# Designing a minibinder against a DUF4176 domain-containing protein

The site on this DUF4176 domain-containing protein from Clostridiaceae poses a mixed chemical problem. Its strands offer backbone groups for hydrogen bonding, while hydrophobic side chains on those strands and a nearby helix lie among lysines, arginines and glutamates. A binder has to cover nonpolar surface while compensating any polar groups it takes out of water.

Target sequence: MELLPLGSIVILKGGFKKLMIIGRKIVQGENKEFYDYLGCLYPEGDIGEEYKFIFNNKDVDKIIFRGYEDEEDEAFKKAIDRIKDIDI

Starting 94-residue minibinder: GPSARPLGKDAEFIMIAFAIKDPDSDDFEVIVVDAETGEILATYDVDEDDDLSEIIKEALEVAEKAANGRKYSVLITPGKLDENGEFVPYNPNQ

A model of the two together, with the target as the first chain:
Amino acid sequence: MELLPLGSIVILKGGFKKLMIIGRKIVQGENKEFYDYLGCLYPEGDIGEEYKFIFNNKDVDKIIFRGYEDEEDEAFKKAIDRIKDIDI
Amino acid sequence: GPSARPLGKDAEFIMIAFAIKDPDSDDFEVIVVDAETGEILATYDVDEDDDLSEIIKEALEVAEKAANGRKYSVLITPGKLDENGEFVPYNPNQ
């Protein structure tokens, strides 16, 4: 599954709260694992780091809203595709 | 099971960026930037013969050292260095 655009609103498996995607391709420092997304609470937005979450495409249950896509989004995805096979 | 992970309070961001040197080439730089201070912590030139996974592992080790035991997250994003050596976001339409 291709990365969802920024501003996409999703519900995760096992959850009911909407999250908005505000970042993509995150590594958590402690475990050195890649995650597809950084999300904040919807509709609250950025109310602090403890209310932001990292997750993957496989964790998404529903896409409530698919965010904006344009040439810049495609260039971003093309650029980060070059690192998708890294096993750290 | 629940798959979302909170970033945690007081987490510091270190940003790893990669910059396209030449729009007609696959060559680029990997740049480790402290997102809080803007400091460039390391720069790696990458061409098609280099092992990108090894370079990223080295860049993540630099990020871990800079974090110095603090909680941190790394955002991997395209970008570049300007003529003054400062990080700017990638814009393919510029």

All structures and binding effects described here come from computation, not experiment. Each mutant is compared with the baseline, the best design up to that point. Target residues are marked as such, and all others belong to the binder.

At the start, the binder's N-terminal loop pairs with the backbone of target K52 and I54. Its fourth strand runs along target K25, V27 and G29, and its first helix reaches the area around target I83.

(1) A4Y/Y72E/Y90F is expected to reduce affinity. In the baseline, loop residue A4 rests on target F53, strand residue Y72 lies against target G29, and loop residue Y90 grazes target A75. The mutant cannot be placed reliably on the target. Crowding at position 4 or loss of the ring at 72 could be responsible.

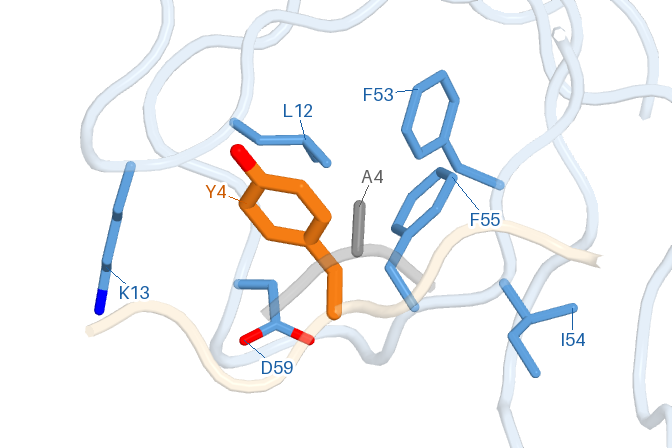
A4Y near target F53, F55 and D59, with the old side chain in gray, the new one in orange and target residues in blue. Each close-up shows one of several predicted models, with close polar atoms joined by dashes; the text follows the consensus of the predictions, so the two can differ.

(2) For L7A/Y72D/P92I, the predicted effect is negative. L7 normally meets target K52 through both backbone bonding and packing, while P92, in the C-terminal loop, touches target E72 and A75. No dependable binding geometry emerges. Alanine removes nonpolar surface and aspartate suits strands poorly, so either could contribute.

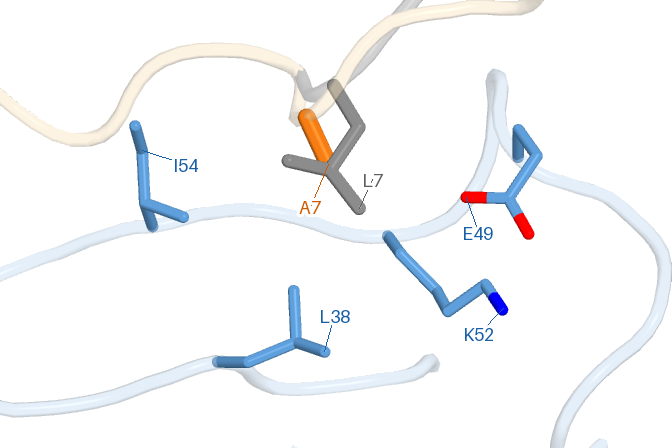
L7A among target L38, E49, K52 and I54.

(3) S3A is predicted to be roughly neutral and is not kept. The loop serine only brushes target I54 and D59, whereas alanine settles against target D59. Apparently neither the hydroxyl nor the closer contact matters much.

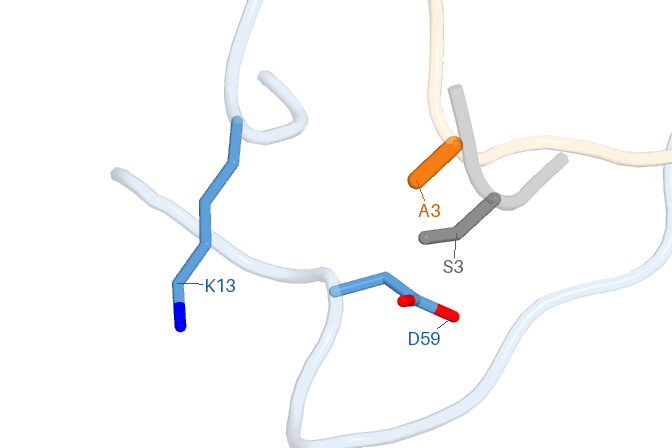
S3A beside target K13 and D59.

(4) E64D/L75V/I76R is expected to hurt. Helix residue E64 forms a salt bridge with target K32. In the fourth strand, L75 makes only glancing contact, but I76 bonds to the backbone of target K25 and touches target F34 and I83. The mutant's placement is uncertain. Arginine may fit badly in those hydrophobic surroundings, and the shorter aspartate may not reach the lysine.

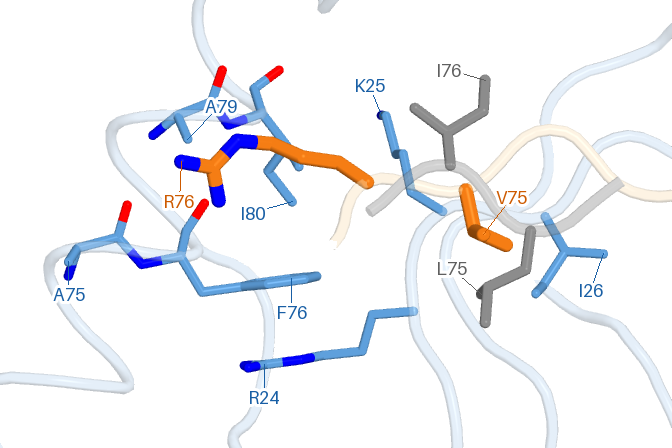
I76R/L75V laid onto the baseline's pose, near target K25, I26, F76 and I80.

(5) F18L is expected to enhance affinity and becomes the baseline. This first-strand position trades contact with target A79 for target F76. Elsewhere, hydrogen bonds appear from P6 to target Q28 and from D50 and S53 to target R82, although F28 leaves that arginine. The smaller hydrophobic side chain plausibly lets the binder sit better against the target helix.

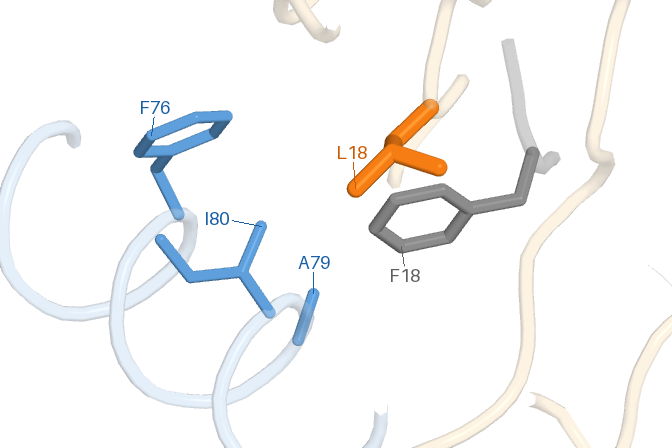
F18L beside target F76, A79 and I80.

(6) The predicted effect of I20Y/Y72L is negative. In the first strand, position 20 shifts from target A75 to A79. L72 keeps its backbone bond to target G29 but loses the packing that tyrosine provided. The hydrogen bonds gained with F18L also vanish, suggesting that one or both changes disturb the binder's seating.

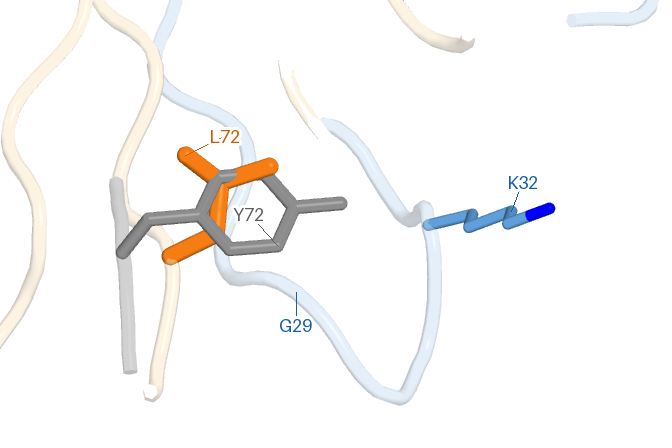
Y72L near target G29 and K32.

(7) E64P is expected to reduce affinity sharply. The salt bridge to target K32 disappears, as does the bond from P6 to target Q28. Proline also lacks the amide hydrogen that a helix uses, so the cost may reflect backbone distortion as well as lost charge.

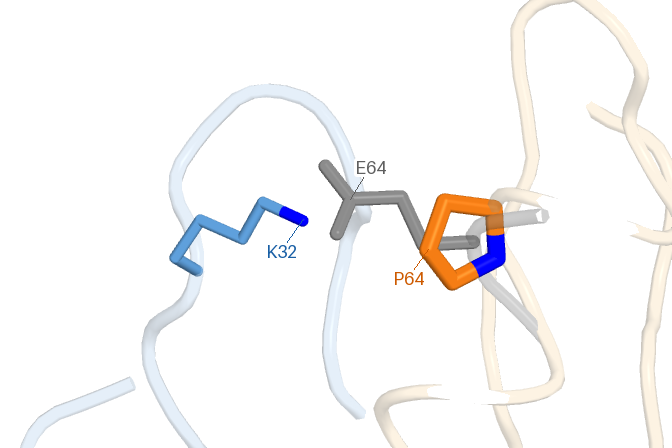
E64P beside target K32.

(8) S3L/L7P/L75S has a strongly negative predicted effect. In the baseline, S3 touches target D59, L75 touches target G23, and the L7 backbone bonds to target Q28 and K52. No reliable complex is obtained. Proline cannot donate a backbone hydrogen bond, which could break the loop's pairing, while serine strips nonpolar surface from the strand.

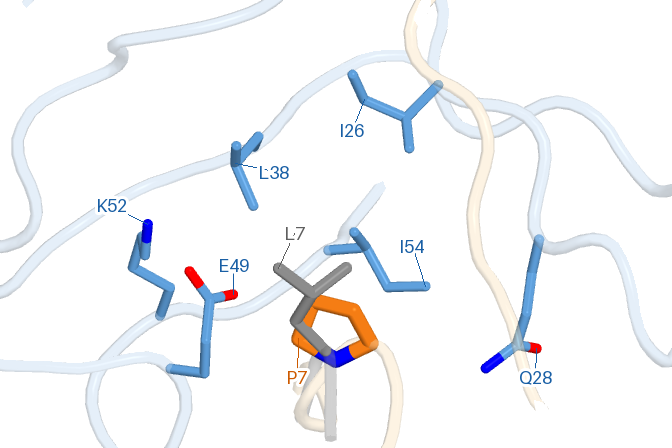
L7P near target Q28, L38, K52 and I54.

(9) P6R/F13M/I20S is expected to help, and all three changes are carried forward. R6 preserves the loop's contacts with target Q28 and F53 and adds a hydrogen bond to the backbone of target E50. In the first strand, M13 only skims target I26, and S20 gives up contact with target A75. Arginine's long, positive side chain seems suited to the acidic target loop, though its contribution is not isolated.

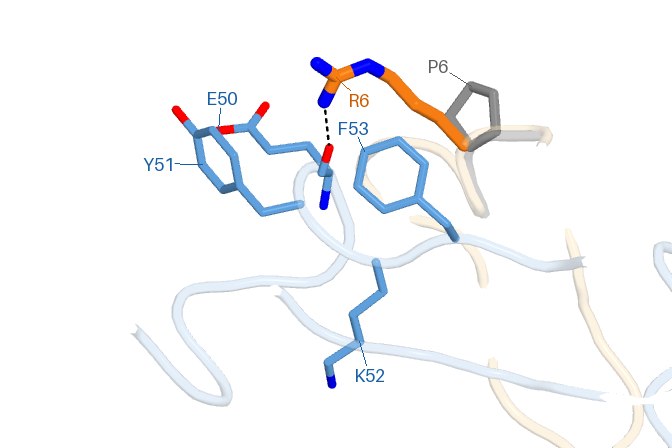
P6R alongside target E50, Y51, K52 and F53.

(10) F28P/I56E/Y72S is expected to hurt badly. Beforehand, second-strand F28 leans on target R82, helical I56 on target I83 and I86, and Y72 on target G29. The mutant has no trustworthy placement. A proline within a strand, a charge facing isoleucines and a missing aromatic ring are all plausible causes.

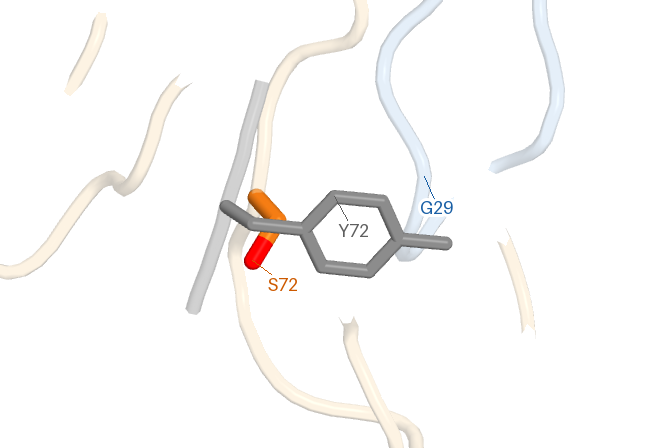
Y72S next to target G29.

(11) For V74L/I76F, the predicted effect is strongly negative. Both strand positions retain their backbone bonds, to target V27 and K25 respectively. However, position 76 exchanges target F76 and I80 for target I83, and hydrogen bonds to target Q28 and K84 are lost elsewhere. Hydrophobicity alone seems insufficient: the smaller, beta-branched originals probably fit this strand better.

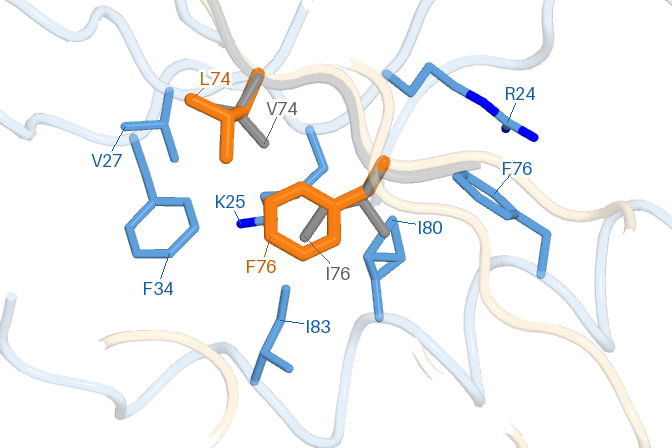
V74L/I76F among target K25, V27, F34, F76, I80 and I83.

(12) P78A leaves predicted affinity about the same, so the baseline stands. Alanine still touches target F76 from the fourth strand. Other contacts shift, with L18 gaining target A79 and L60 losing target F34, and such gains and losses may cancel.

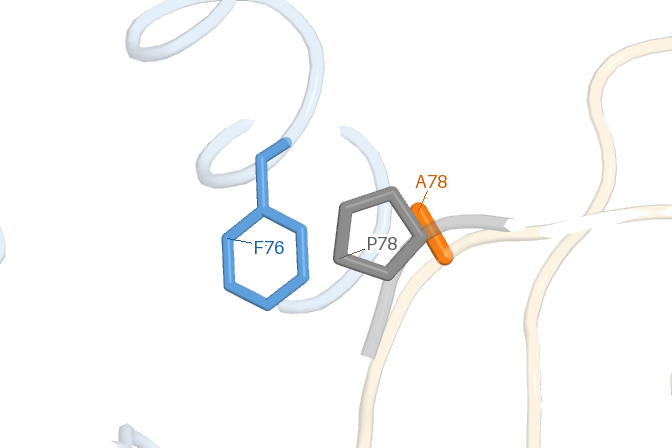
P78A beside target F76.

(13) G8D/S73A has a positive predicted effect and becomes the baseline. G8 hardly reaches target E49 and E50, whereas D8 lies against target Q28 and forms a backbone hydrogen bond with it. A73 keeps serine's contact with target I26, a nonpolar partner that may prefer a methyl group. P2 also gains target E33 and Y35, and A4 gains target F55, suggesting a better-seated loop. Either change could be responsible.

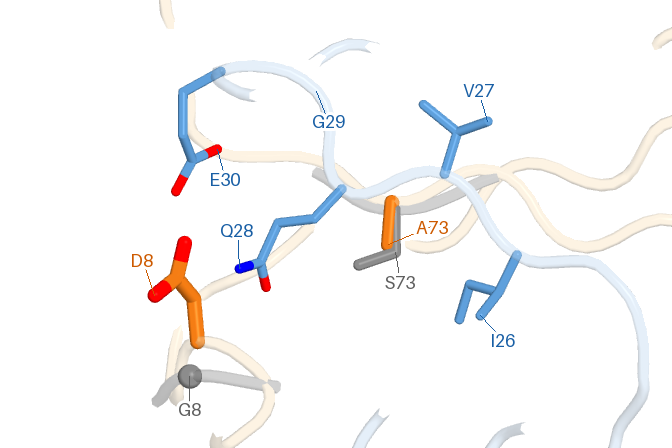
G8D/S73A near target I26, Q28 and E30.

(14) R6F/I56F/Y90E is expected to reduce affinity. F6 still touches target F53 but loses arginine's hydrogen bond and packing with target E50. In the helix, F56 keeps target I83 but loses target F34, while E90 has no lasting contact. The losses at positions 6 and 56 offer the likeliest explanation.

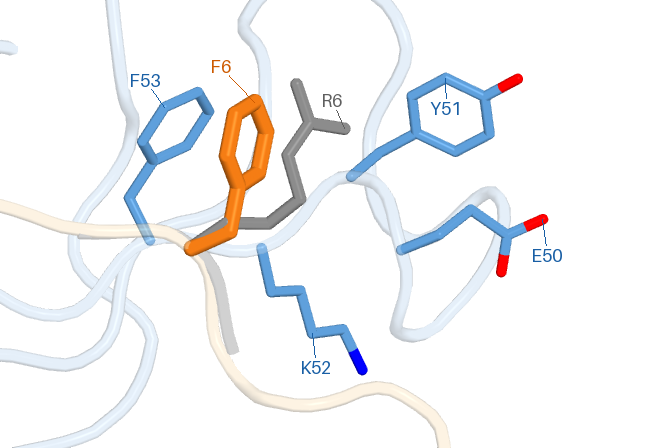
R6F alongside target E50, Y51, K52 and F53.

(15) V74M/I76E is expected to hurt severely. Both original residues pair with the target strand, and I76 nestles among target K25, F34, F76 and I80. The mutant's binding geometry is unresolved. Burying glutamate there would probably be costly, and both changes remove the beta branching that favors strands.

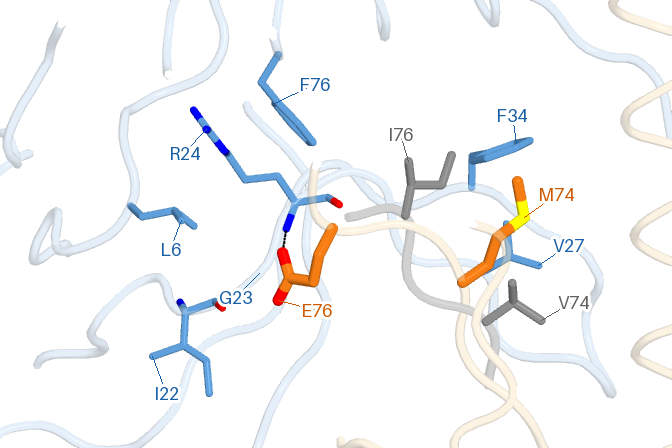
V74M/I76E near target R24, V27, F34 and F76.

(16) The predicted effect of R5Y/L7Y/P78V is strongly negative. R5 lies on target Y35 and pairs with target I54, L7 pairs with target K52, and P78 touches target F76. No convincing arrangement is found for the mutant. The bulky tyrosines may keep the loop from lying along its partner strand.

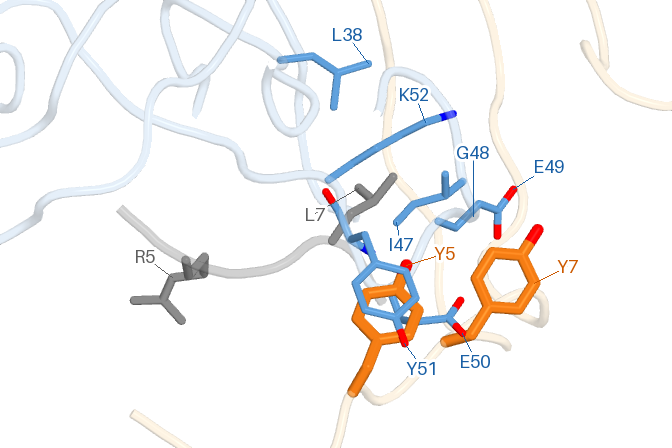
R5Y/L7Y laid onto the baseline's pose, near target L38, E49 and K52.

(17) P2K is expected to make little difference and is not adopted here. Lysine keeps the loop's contacts with target E33 and Y35 and adds a backbone hydrogen bond to target N56, while K9 gains a salt bridge with target E50. These additions bring no clear benefit, perhaps because water competes for the same groups.

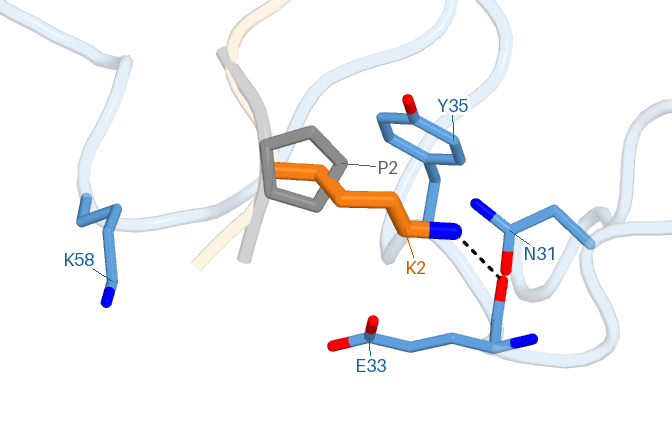
P2K near target N31, E33, Y35 and K58.

(18) P2K/A4P/M15R is expected to enhance affinity and is carried forward. K2 now bonds to the backbone of target F34. P4 keeps alanine's contact with target F55 and extends to target L12 and D59, while first-strand position 15 has no stable contact before or after. Since P2K alone is neutral, proline's added packing and rigidity are an attractive explanation, but M15R or a joint effect cannot be excluded.

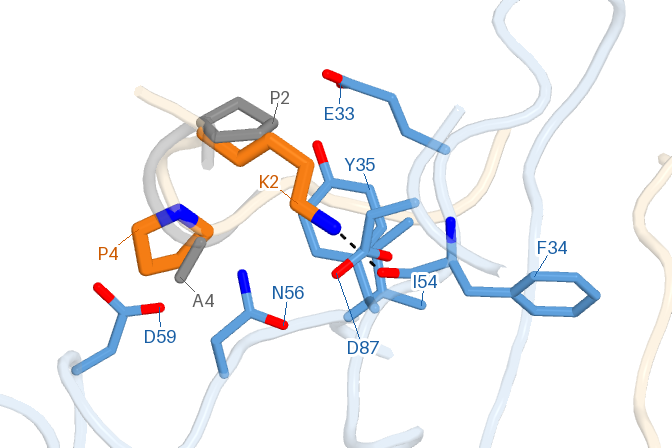
P2K/A4P near target E33, F34, Y35 and D59.

(19) P78A, made on this newer baseline, has an essentially neutral predicted effect and is not kept. Alanine retains only faint contact with target F76, but L18 picks up that ring and P23 reaches target E71, which may compensate.

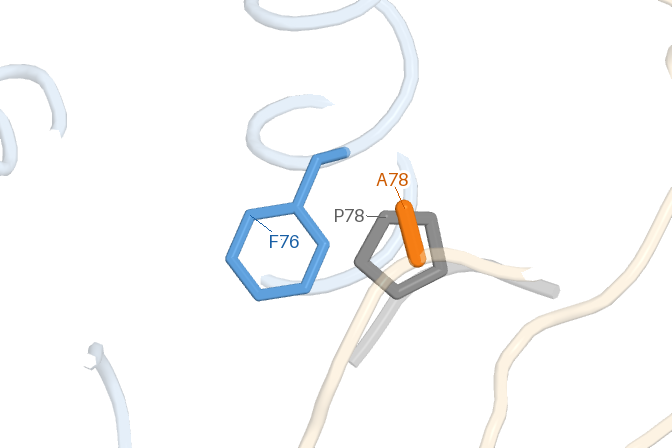
P78A and target F76.

The best design overall is mutant 18, which carries P2K/A4P/P6R/G8D/F13M/M15R/F18L/I20S/S73A relative to the start. It is predicted to bind far better than the starting design, with a confidently modelled interface.

Final sequence: GKSPRRLDKDAEMIRIALASKDPDSDDFEVIVVDAETGEILATYDVDEDDDLSEIIKEALEVAEKAANGRKYAVLITPGKLDENGEFVPYNPNQ

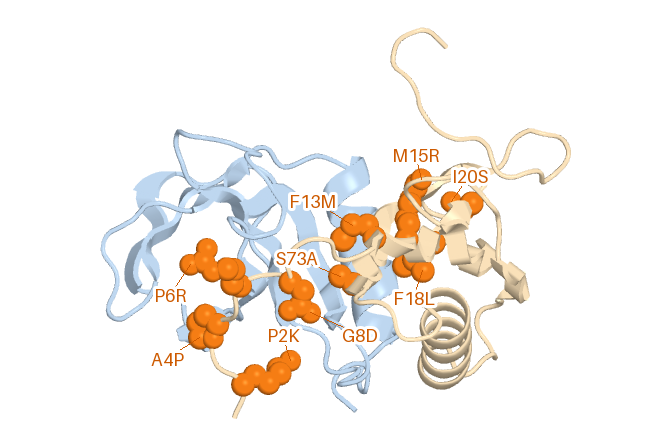
The final complex, with the target in pale blue, the binder in pale orange and side chains that differ from the start as orange spheres.

## What this target wants from a binder

The predictions favor backbone pairing by both the fourth strand and the N-terminal loop, supported by closely fitting side chains. In the strand, they favor aromatic Y72 against target G29 and beta-branched V74 and I76, the latter among target F34, F76 and I80. In the loop, they favor keeping R5 and L7 along target I54 and K52, with compact P4 near target F55, a long hydrogen-bond donor at position 6 for target E50, and D8 beside target Q28. Most of these preferences are inferred from combined changes.

Single changes give firmer support to leucine over phenylalanine at position 18, facing the target helix, and to glutamate over proline at 64, opposite target K32. Positions 3 and 78 tolerate alanine, while I56 appears best left aliphatic. The predictions argue against charge at 56 or 76, bulkier residues at 74 and 76, loss of the ring at 72, and proline at 7, 28 or 64, where it can interrupt backbone hydrogen bonding.